# Reshaping a minibinder for UDP-glucuronic acid dehydrogenase

The target is UDP-glucuronic acid dehydrogenase from Pseudomonadota, possibly just one domain of it: MNVTLLCSDRRHPVMPHLRAWAKLNGKALNVSLVDDIHDVVGGEILFLISCSQKIEKADRDKFKKVLVIHASDLPTGRGWSPHVWSIVGGADHLVVTLLEAEDTIDSGDIWHKLTIDIPSHFLSDEINEALFSAEIELIDFAVANFETIRPEAQDSTQKVTYHRKRTPDDSEISIDMPLGEQFDLIRVCDPERFPAHFRFRGHTYKITLEKLYE

The starting binder is a 72-residue miniprotein: MKLPTDLDELRALLESLVDQKQYALFFRVYDRAKAQLPPEKAEKLEDIYYAIMDKNPTKIMDWQREQGDDYF

Here is the predicted structure of the unmutated complex.
Amino acid sequence: MNVTLLCSDRRHPVMPHLRAWAKLNGKALNVSLVDDIHDVVGGEILFLISCSQKIEKADRDKFKKVLVIHASDLPTGRGWSPHVWSIVGGADHLVVTLLEAEDTIDSGDIWHKLTIDIPSHFLSDEINEALFSAEIELIDFAVANFETIRPEAQDSTQKVTYHRKRTPDDSEISIDMPLGEQFDLIRVCDPERFPAHFRFRGHTYKITLEKLYE
Amino acid sequence: MKLPTDLDELRALLESLVDQKQYALFFRVYDRAKAQLPPEKAEKLEDIYYAIMDKNPTKIMDWQREQGDDYF
């Protein structure tokens, strides 16, 4: 079985998990890990993992299946940064969906869903680890069930909702609002990639959290 | 910018911005209008926003994909 993992950002925090998966499975499968759609050859499965590139039909047609992992309970939460929007909205769990790629974003048939707990004390690194573990589980599920899977259309009785792309302004903290009311925003922000920040006394400051105790 | 508070005027404005391919302004107007409205009207504006997105998912979402680095 020829499997390609495409993650468009070589520095994405998921990359170590994808490399480990590729190494562990490279004796049983033919695994390619690429950061650009132009480097794909074709095969059975293309996985799009945190991929910002648009994957056109001509490129999708090189594979029997093209699969996306999306951290929302589809059809709810189509679009960008679904786990960030969910956590900022007060969620204590995430639904992570494995679906087929289509021309319309996050609209394809569903292979599987996982529900993971996101405890309210988790910081961005702990949230990422829980999410990436679920993503690896879905990759394993897809490989194990490739020949027998019967994908299901998204539930047409459920409301379709959309998340816009986040910008640095979305991570701005108000100094006038209680810290506890902004805690979900602060804790979900990766201090390296999209830091929570505030402006005070003519300067911009980054917020980095660490727990003193468990 | 002073925005209408009437939902029918806001719908027409948002739809016009999509028709003119002014997607950046579409999102800024939506965010600002939602922040100005009382909660019940803001919820109805959100439903209008989802309906516009659902009619135009390729146009608007492809534009968003093309907007530089993913801040996520």

The site consists almost entirely of target loops. One stretch, K159 to T167, carries the aromatic Y162 among several positive side chains, including K159, R164 and K165. Neighboring loops contribute W80, I105 and K54. The binder meets this surface mainly with helix 3, joined by part of helix 2 and a C-terminal tail.

Every structure and binding change here comes from a computational model, not from an experiment. Each variant is built on the best design so far and compared with it.

## P57K and D62T

What happens when binder helix 3 takes a lysine at position 57 and a threonine at 62?

Prediction: a large loss. Originally, P57 rests against the target's T104 and D62 forms a salt bridge with its K54. The model cannot place this variant reliably, so its contacts are unknown. Adding a positive charge and removing a negative one may both be unhelpful beside a lysine-rich site. Neither substitution is kept.

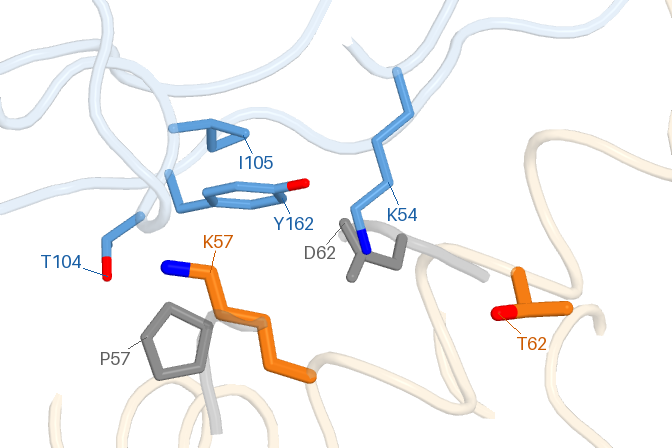
P57K and D62T near target K54, T104, I105 and Y162, with old side chains in gray, new ones in orange and target residues in blue. Throughout, dashed lines are the polar contacts of just the one model drawn; the text follows the consensus of the predictions, so the two can differ.

## Y49L

Can leucine stand in for the tyrosine at position 49 of helix 3?

Prediction: the variant comes out behind. Y49 only grazes the target's Y162 and R164, and leucine makes no lasting contact. Such a light touch hardly explains the result, but the tyrosine stays.

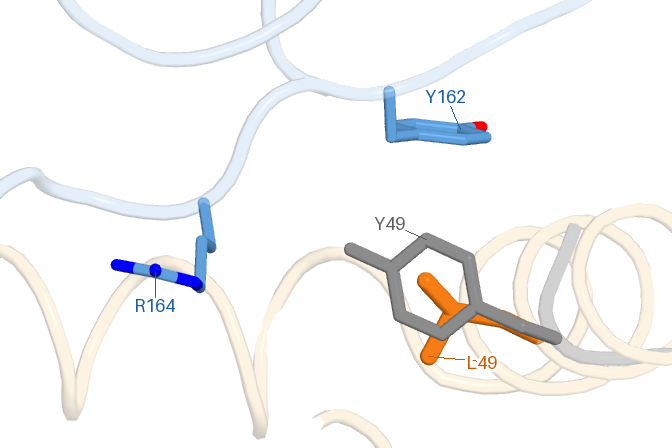
Y49L beside target Y162 and R164.

## Y49L and Q64R

What if that leucine comes with an arginine farther along helix 3?

Prediction: the effect is strongly negative. The binder's Q64 lies against target W80 and R164, with a backbone hydrogen bond to K165. The variant has no dependable modelled position on the target. Since Y49L alone costs less, arginine probably adds to the damage, perhaps through repulsion from R164 and K165. Both are dropped.

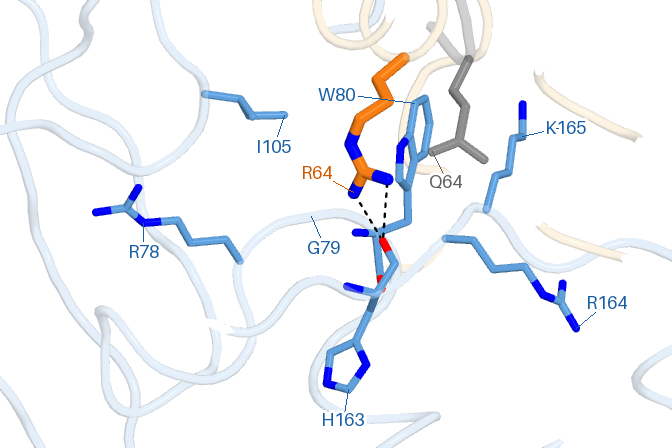
Q64R among target W80, R164, K165 and their neighbors.

## K2E and W63Y

How does the binder respond to a charge reversal near its N-terminus and a smaller aromatic in helix 3?

Prediction: the pair diminishes binding. Neither position holds a steady contact with the target before or after, and binder D69 even gains a backbone hydrogen bond to target K165. The contacts leave the loss unexplained, and the starting design stands.

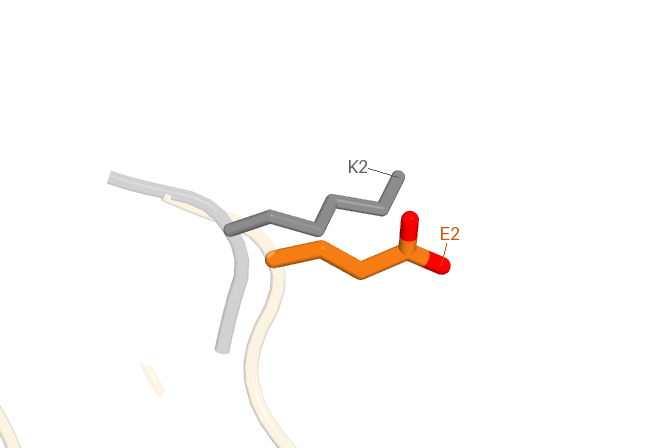
K2E, with no target residue close enough to draw.

## P57V and M61F

What do valine and phenylalanine do in the middle of helix 3?

Prediction: a large gain. Position 57 moves its contact from the target's T104 to Y162. F61 keeps the methionine's partners, W80, I105 and Y162, and also reaches G79. Binder Q64 adds a hydrogen bond to the backbone of target K165.

A broad ring plausibly suits this hydrophobic patch, while valine restores the backbone NH that proline lacks and may steady the helix. The credit cannot be divided, and both substitutions enter the best design so far.

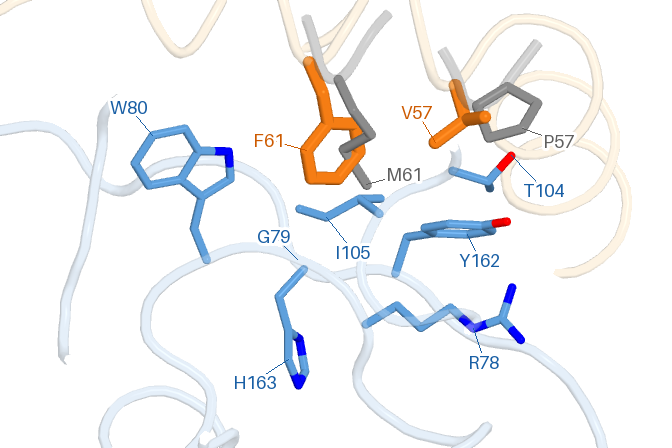
P57V and M61F near target G79, W80, T104, I105 and Y162.

## R65G and F72I

How about glycine late in helix 3, with isoleucine at the tip of the tail?

Prediction: this variant falls far behind. R65 lies against target K54 and W80, despite sharing the lysine's charge, whereas glycine merely brushes W80 and K165. Position 72 trades target P168, P195 and H197 for F194, and the newly gained Q64 hydrogen bond disappears. Lost packing and a more flexible helix could outweigh any relief from repulsion. Both substitutions are discarded.

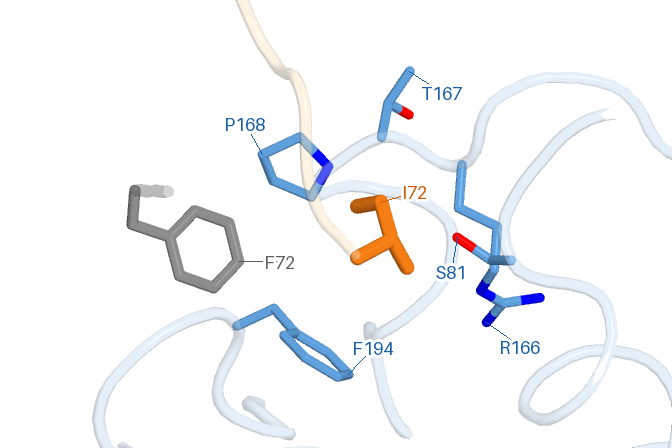
F72I near target S81, T167, P168 and F194, with the old binder laid onto the new pose.

## R28Q and Q64D

What follows from neutralizing an arginine in helix 2 and putting aspartate at position 64?

Prediction: the effect is negative. Position 28 has no regular target partner in either form. D64 still touches target W80 and K165 and keeps its own backbone hydrogen bond, but loses R164 and the side-chain bond to K165's backbone. Binder D70 picks up contact with K165. Aspartate may simply be too short, although R28Q could contribute. Neither goes forward.

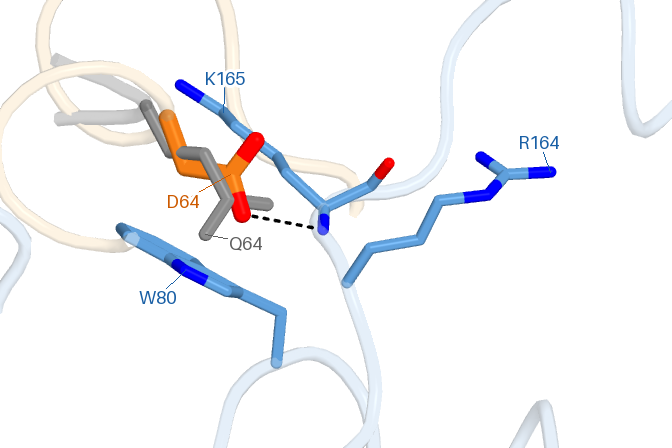
Q64D beside target W80, R164 and K165.

## Y49W

Does position 49 suit a larger ring?

Prediction: tryptophan diminishes binding. A faint contact with target R164 gives way to an equally faint one with Y162. Both a smaller and a larger replacement now trail tyrosine, for reasons the contacts do not reveal. Y49 remains.

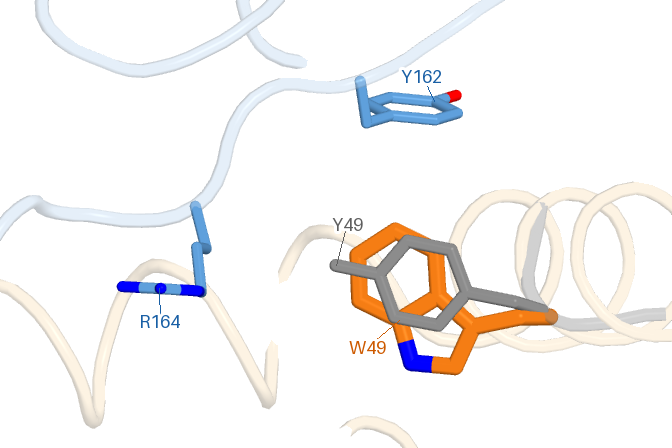
Y49W near target Y162 and R164.

## F61Q and Y71I

What if two binder aromatics, one in helix 3 and one in the tail, become glutamine and isoleucine?

Prediction: essentially no change. Q61 gives up target G79 and Y162 but stays against W80 and I105, and hydrogen-bonds to W80. I71 still touches target R193 without the tyrosine's hydrogen bond, while binder D70 gains T167 and F194. New contacts may offset the lost ones, so a ring at 61 does not look indispensable. The best design so far keeps F61 and Y71.

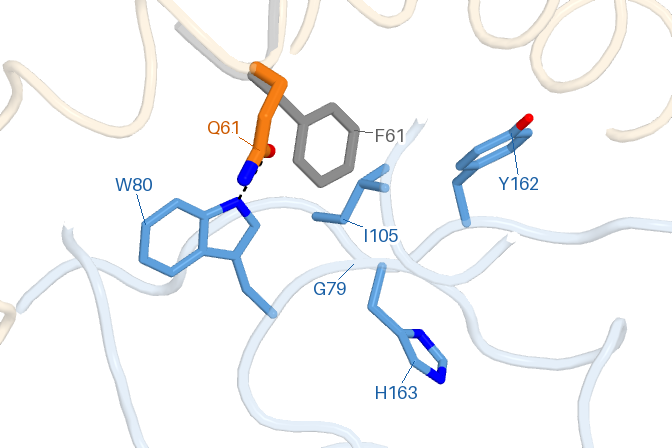
F61Q among target G79, W80, I105, Y162 and H163.

## F27I and D47T

How do isoleucine in helix 2 and threonine in helix 3 fare?

Prediction: the pair comes out behind. I27 touches the target's R164, as F27 does. The salt bridge from D47 to target K159, however, dwindles to a glancing contact, while binder Q64 gains a hydrogen bond to W80. The missing charge pair is a likely cause, though losing a flat ring against arginine may matter too. Both are set aside.

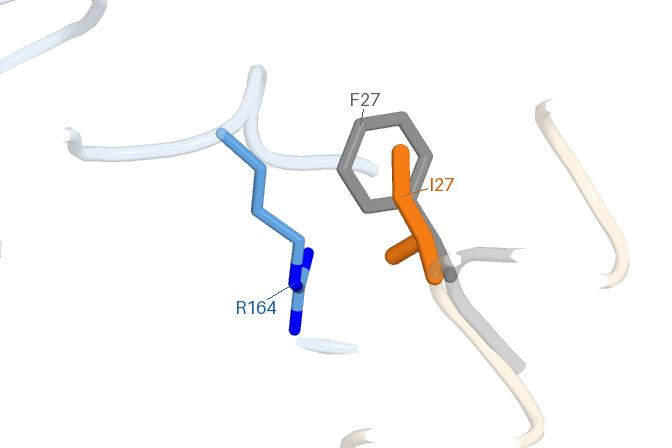
F27I beside target R164.

## Y50R and D70Q

What is the effect of arginine at position 50 of helix 3 and glutamine in the tail?

Prediction: the variant is about level. R50 retains the tyrosine's contacts with target K159 and T161, loses Y162, and brings a positive charge close to K159. Q70 reaches target P168 where D70 had no stable partner, and binder Q64 hydrogen-bonds to W80. These changes may cancel out, and neither substitution is adopted.

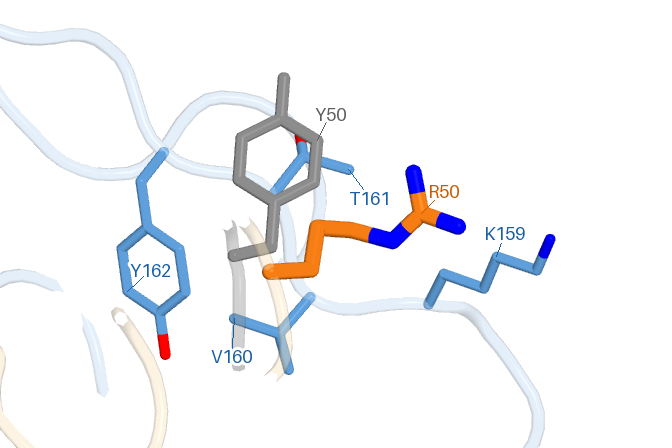
Y50R alongside target K159, V160, T161 and Y162.

## Q64E

What happens when position 64 takes a negative charge at the same side-chain length?

Prediction: glutamate boosts binding. E64 preserves glutamine's hydrogen bonds with target K165 and its packing against W80 and K165. It gives up contact with R164 but adds a hydrogen bond to W80.

Glutamate seems to combine reach with a charge suited to this basic loop. That reading also fits the earlier variants containing the shorter aspartate and the positive arginine. Q64E joins the best design so far.

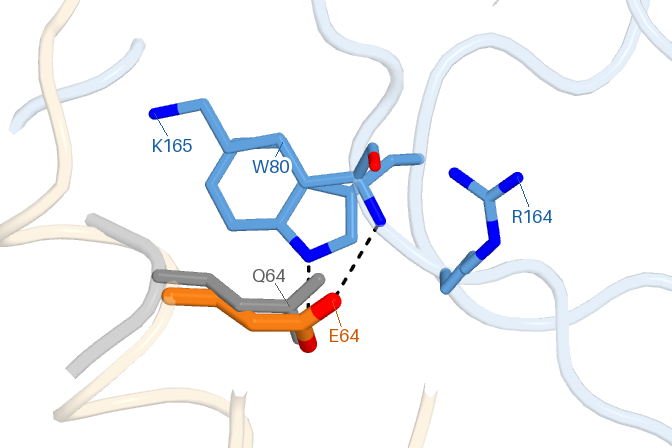
Q64E next to target W80, R164 and K165.

## F72Q

Can the binder's last residue be polar?

Prediction: the effect is neutral. In the current model, F72 leans on target H83, while glutamine only skims H83 and several others, including S81 and F194. Position 72 changes partners between models, which suggests a mobile tail with no fixed pocket. F72 is retained.

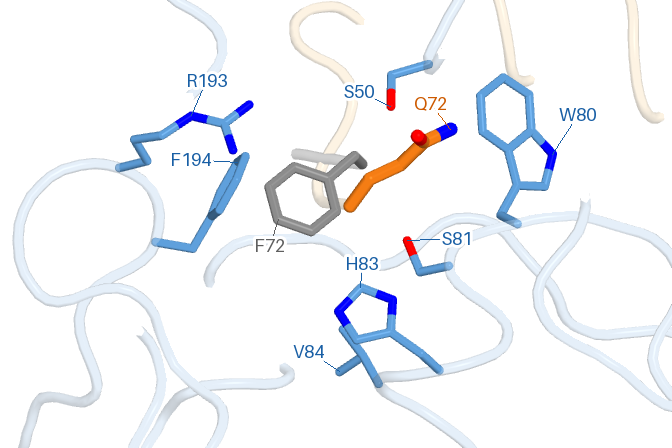
F72Q near target S50, S81, H83, V84, R193 and F194.

## Y71M

And what about methionine one position earlier?

Prediction: little changes. Y71 sits against the target's F194, and M71 settles against R193 instead. As with the earlier isoleucine variant, the position appears to accept a nonaromatic side chain. The tyrosine stays.

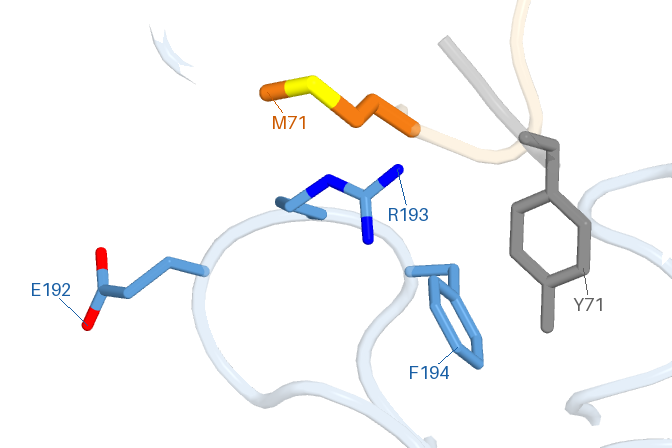
Y71M near target E192, R193 and F194, with the old binder laid onto the new pose.

## V57M and F61I

What if helix 3 carries a longer side chain at 57 and a smaller, branched one at 61?

Prediction: a loss. M57 adds target I105 to its Y162 contact, but I61 no longer reaches G79 or W80. Binder D54 also loses its hydrogen bond and packing with Y162, although E64 gains a hydrogen bond there. Phenylalanine, methionine and glutamine at 61 all touch W80, so losing that contact may be part of the cost. V57 and F61 remain.

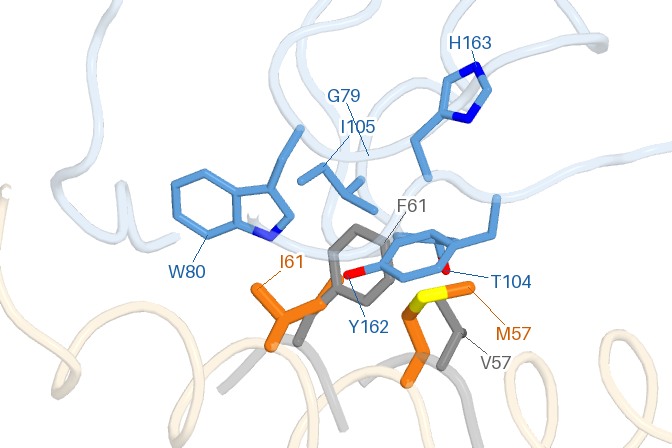
V57M and F61I near target G79, W80, T104, I105 and Y162.

## D31I and Y50D

What comes of removing an aspartate from helix 2 and adding one to helix 3?

Prediction: the effect is positive. I31 replaces a salt bridge to target R164 with packing against that residue. D50 gives up the tyrosine's packing with K159 and Y162, keeps T161, and hydrogen-bonds to the backbone of Y162. Binder Y49 now rests against Y162 as well.

A short carboxylate is a good partner for an exposed backbone NH, and arginine's long side chain offers a surface for isoleucine. Either could drive the gain, and both are carried forward.

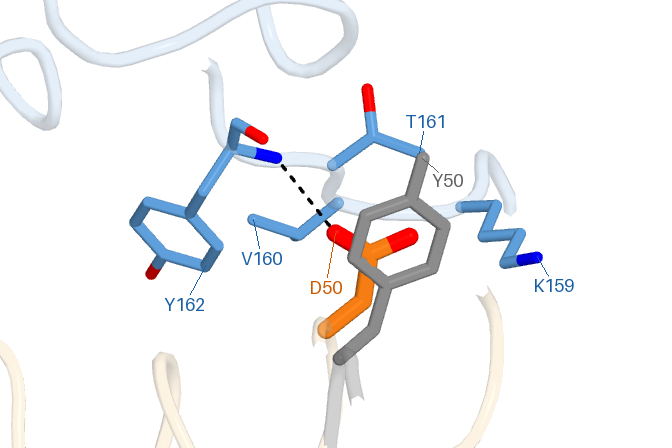
Y50D alongside target K159, V160, T161 and Y162.

## F27Y and F61Y

What does a hydroxyl on each of these two binder phenylalanines do?

Prediction: binding is sharply diminished. Y27 adds a hydrogen bond to target R164, and Y61 touches Y162 as well as W80 and I105. Binder D50 gains K159, and E64 gains Y162. Meanwhile, I31 loses R164, Y49 loses Y162 and D50 loses T161. The hydroxyls may shift the binder out of its previous fit, and the extra hydrogen bonds do not appear to compensate. Both phenylalanines stay.

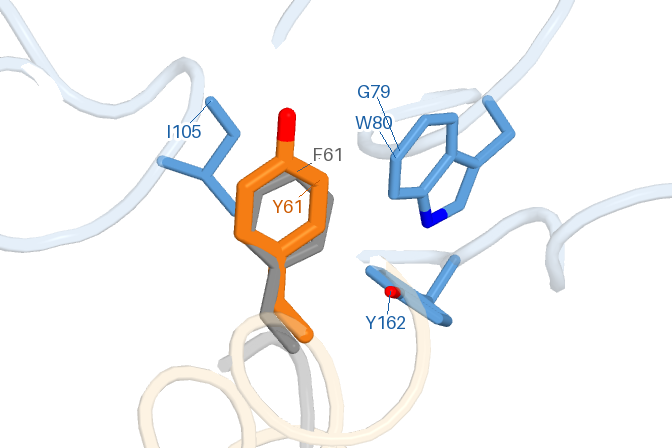
F61Y near target G79, W80, I105 and Y162.

## D50Y and E64Q

What if positions 50 and 64 return to their starting residues while I31 remains?

Prediction: the variant comes out behind. Y50 regains packing with target K159 and Y162 but forfeits the backbone hydrogen bond. Binder Y49 loses Y162, while F61 gains it. Q64 makes the same contacts as E64, hydrogen bond to W80 included, which hints that glutamate's advantage lies in its charge. Removing two acids beside a basic loop may explain the loss, and D50 and E64 are kept.

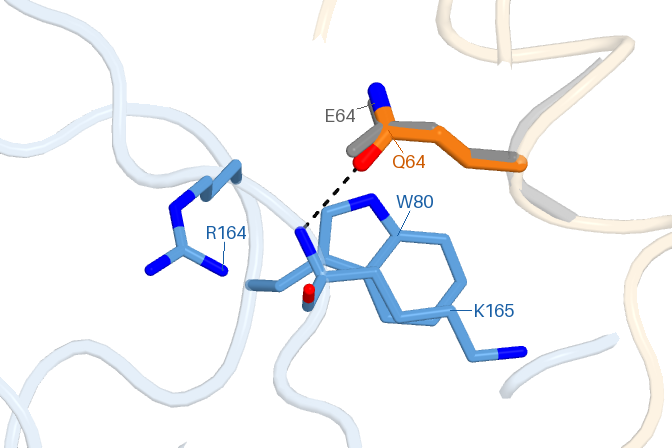
E64Q next to target W80, R164 and K165.

## What this target wants from a binder

The best design overall carries D31I, Y50D, P57V, M61F and Q64E. It comes out far ahead of the start in the prediction, with a confidently modelled interface.

Its sequence is: MKLPTDLDELRALLESLVDQKQYALFFRVYIRAKAQLPPEKAEKLEDIYDAIMDKNVTKIFDWEREQGDDYF

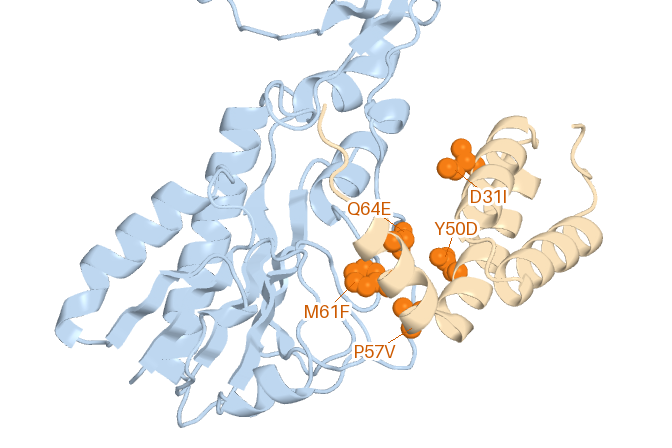
The final complex, with the target in pale blue, the binder in pale orange and side chains that differ from the start as orange spheres.

The predictions favor a hydrophobic center on helix 3. Binder Y49, M53 and V57 gather around the target's Y162, while F61 covers W80 and I105. Position 49 prefers tyrosine to leucine or tryptophan. At 61, a glutamine that still reaches W80 is tolerated in one paired variant. On helix 2, the nonpolar F27 and I31 lie against target R164.

Around that center, the predictions favor acidic side chains. Binder D47 and D62 pair with target K159 and K54, and D50 and D54 hydrogen-bond to Y162. The clearest single case is position 64, where glutamate reaches both W80 and the backbone of K165. The tail looks more forgiving, accepting methionine at 71 or glutamine at 72.

The model disfavors variants with lysine at 57, arginine or aspartate at 64, glycine at 65, threonine in place of the salt-bridging aspartates at 47 or 62, or tyrosines at both 27 and 61. These all come from paired substitutions, so they are cautions about combinations, with each residue's share still uncertain.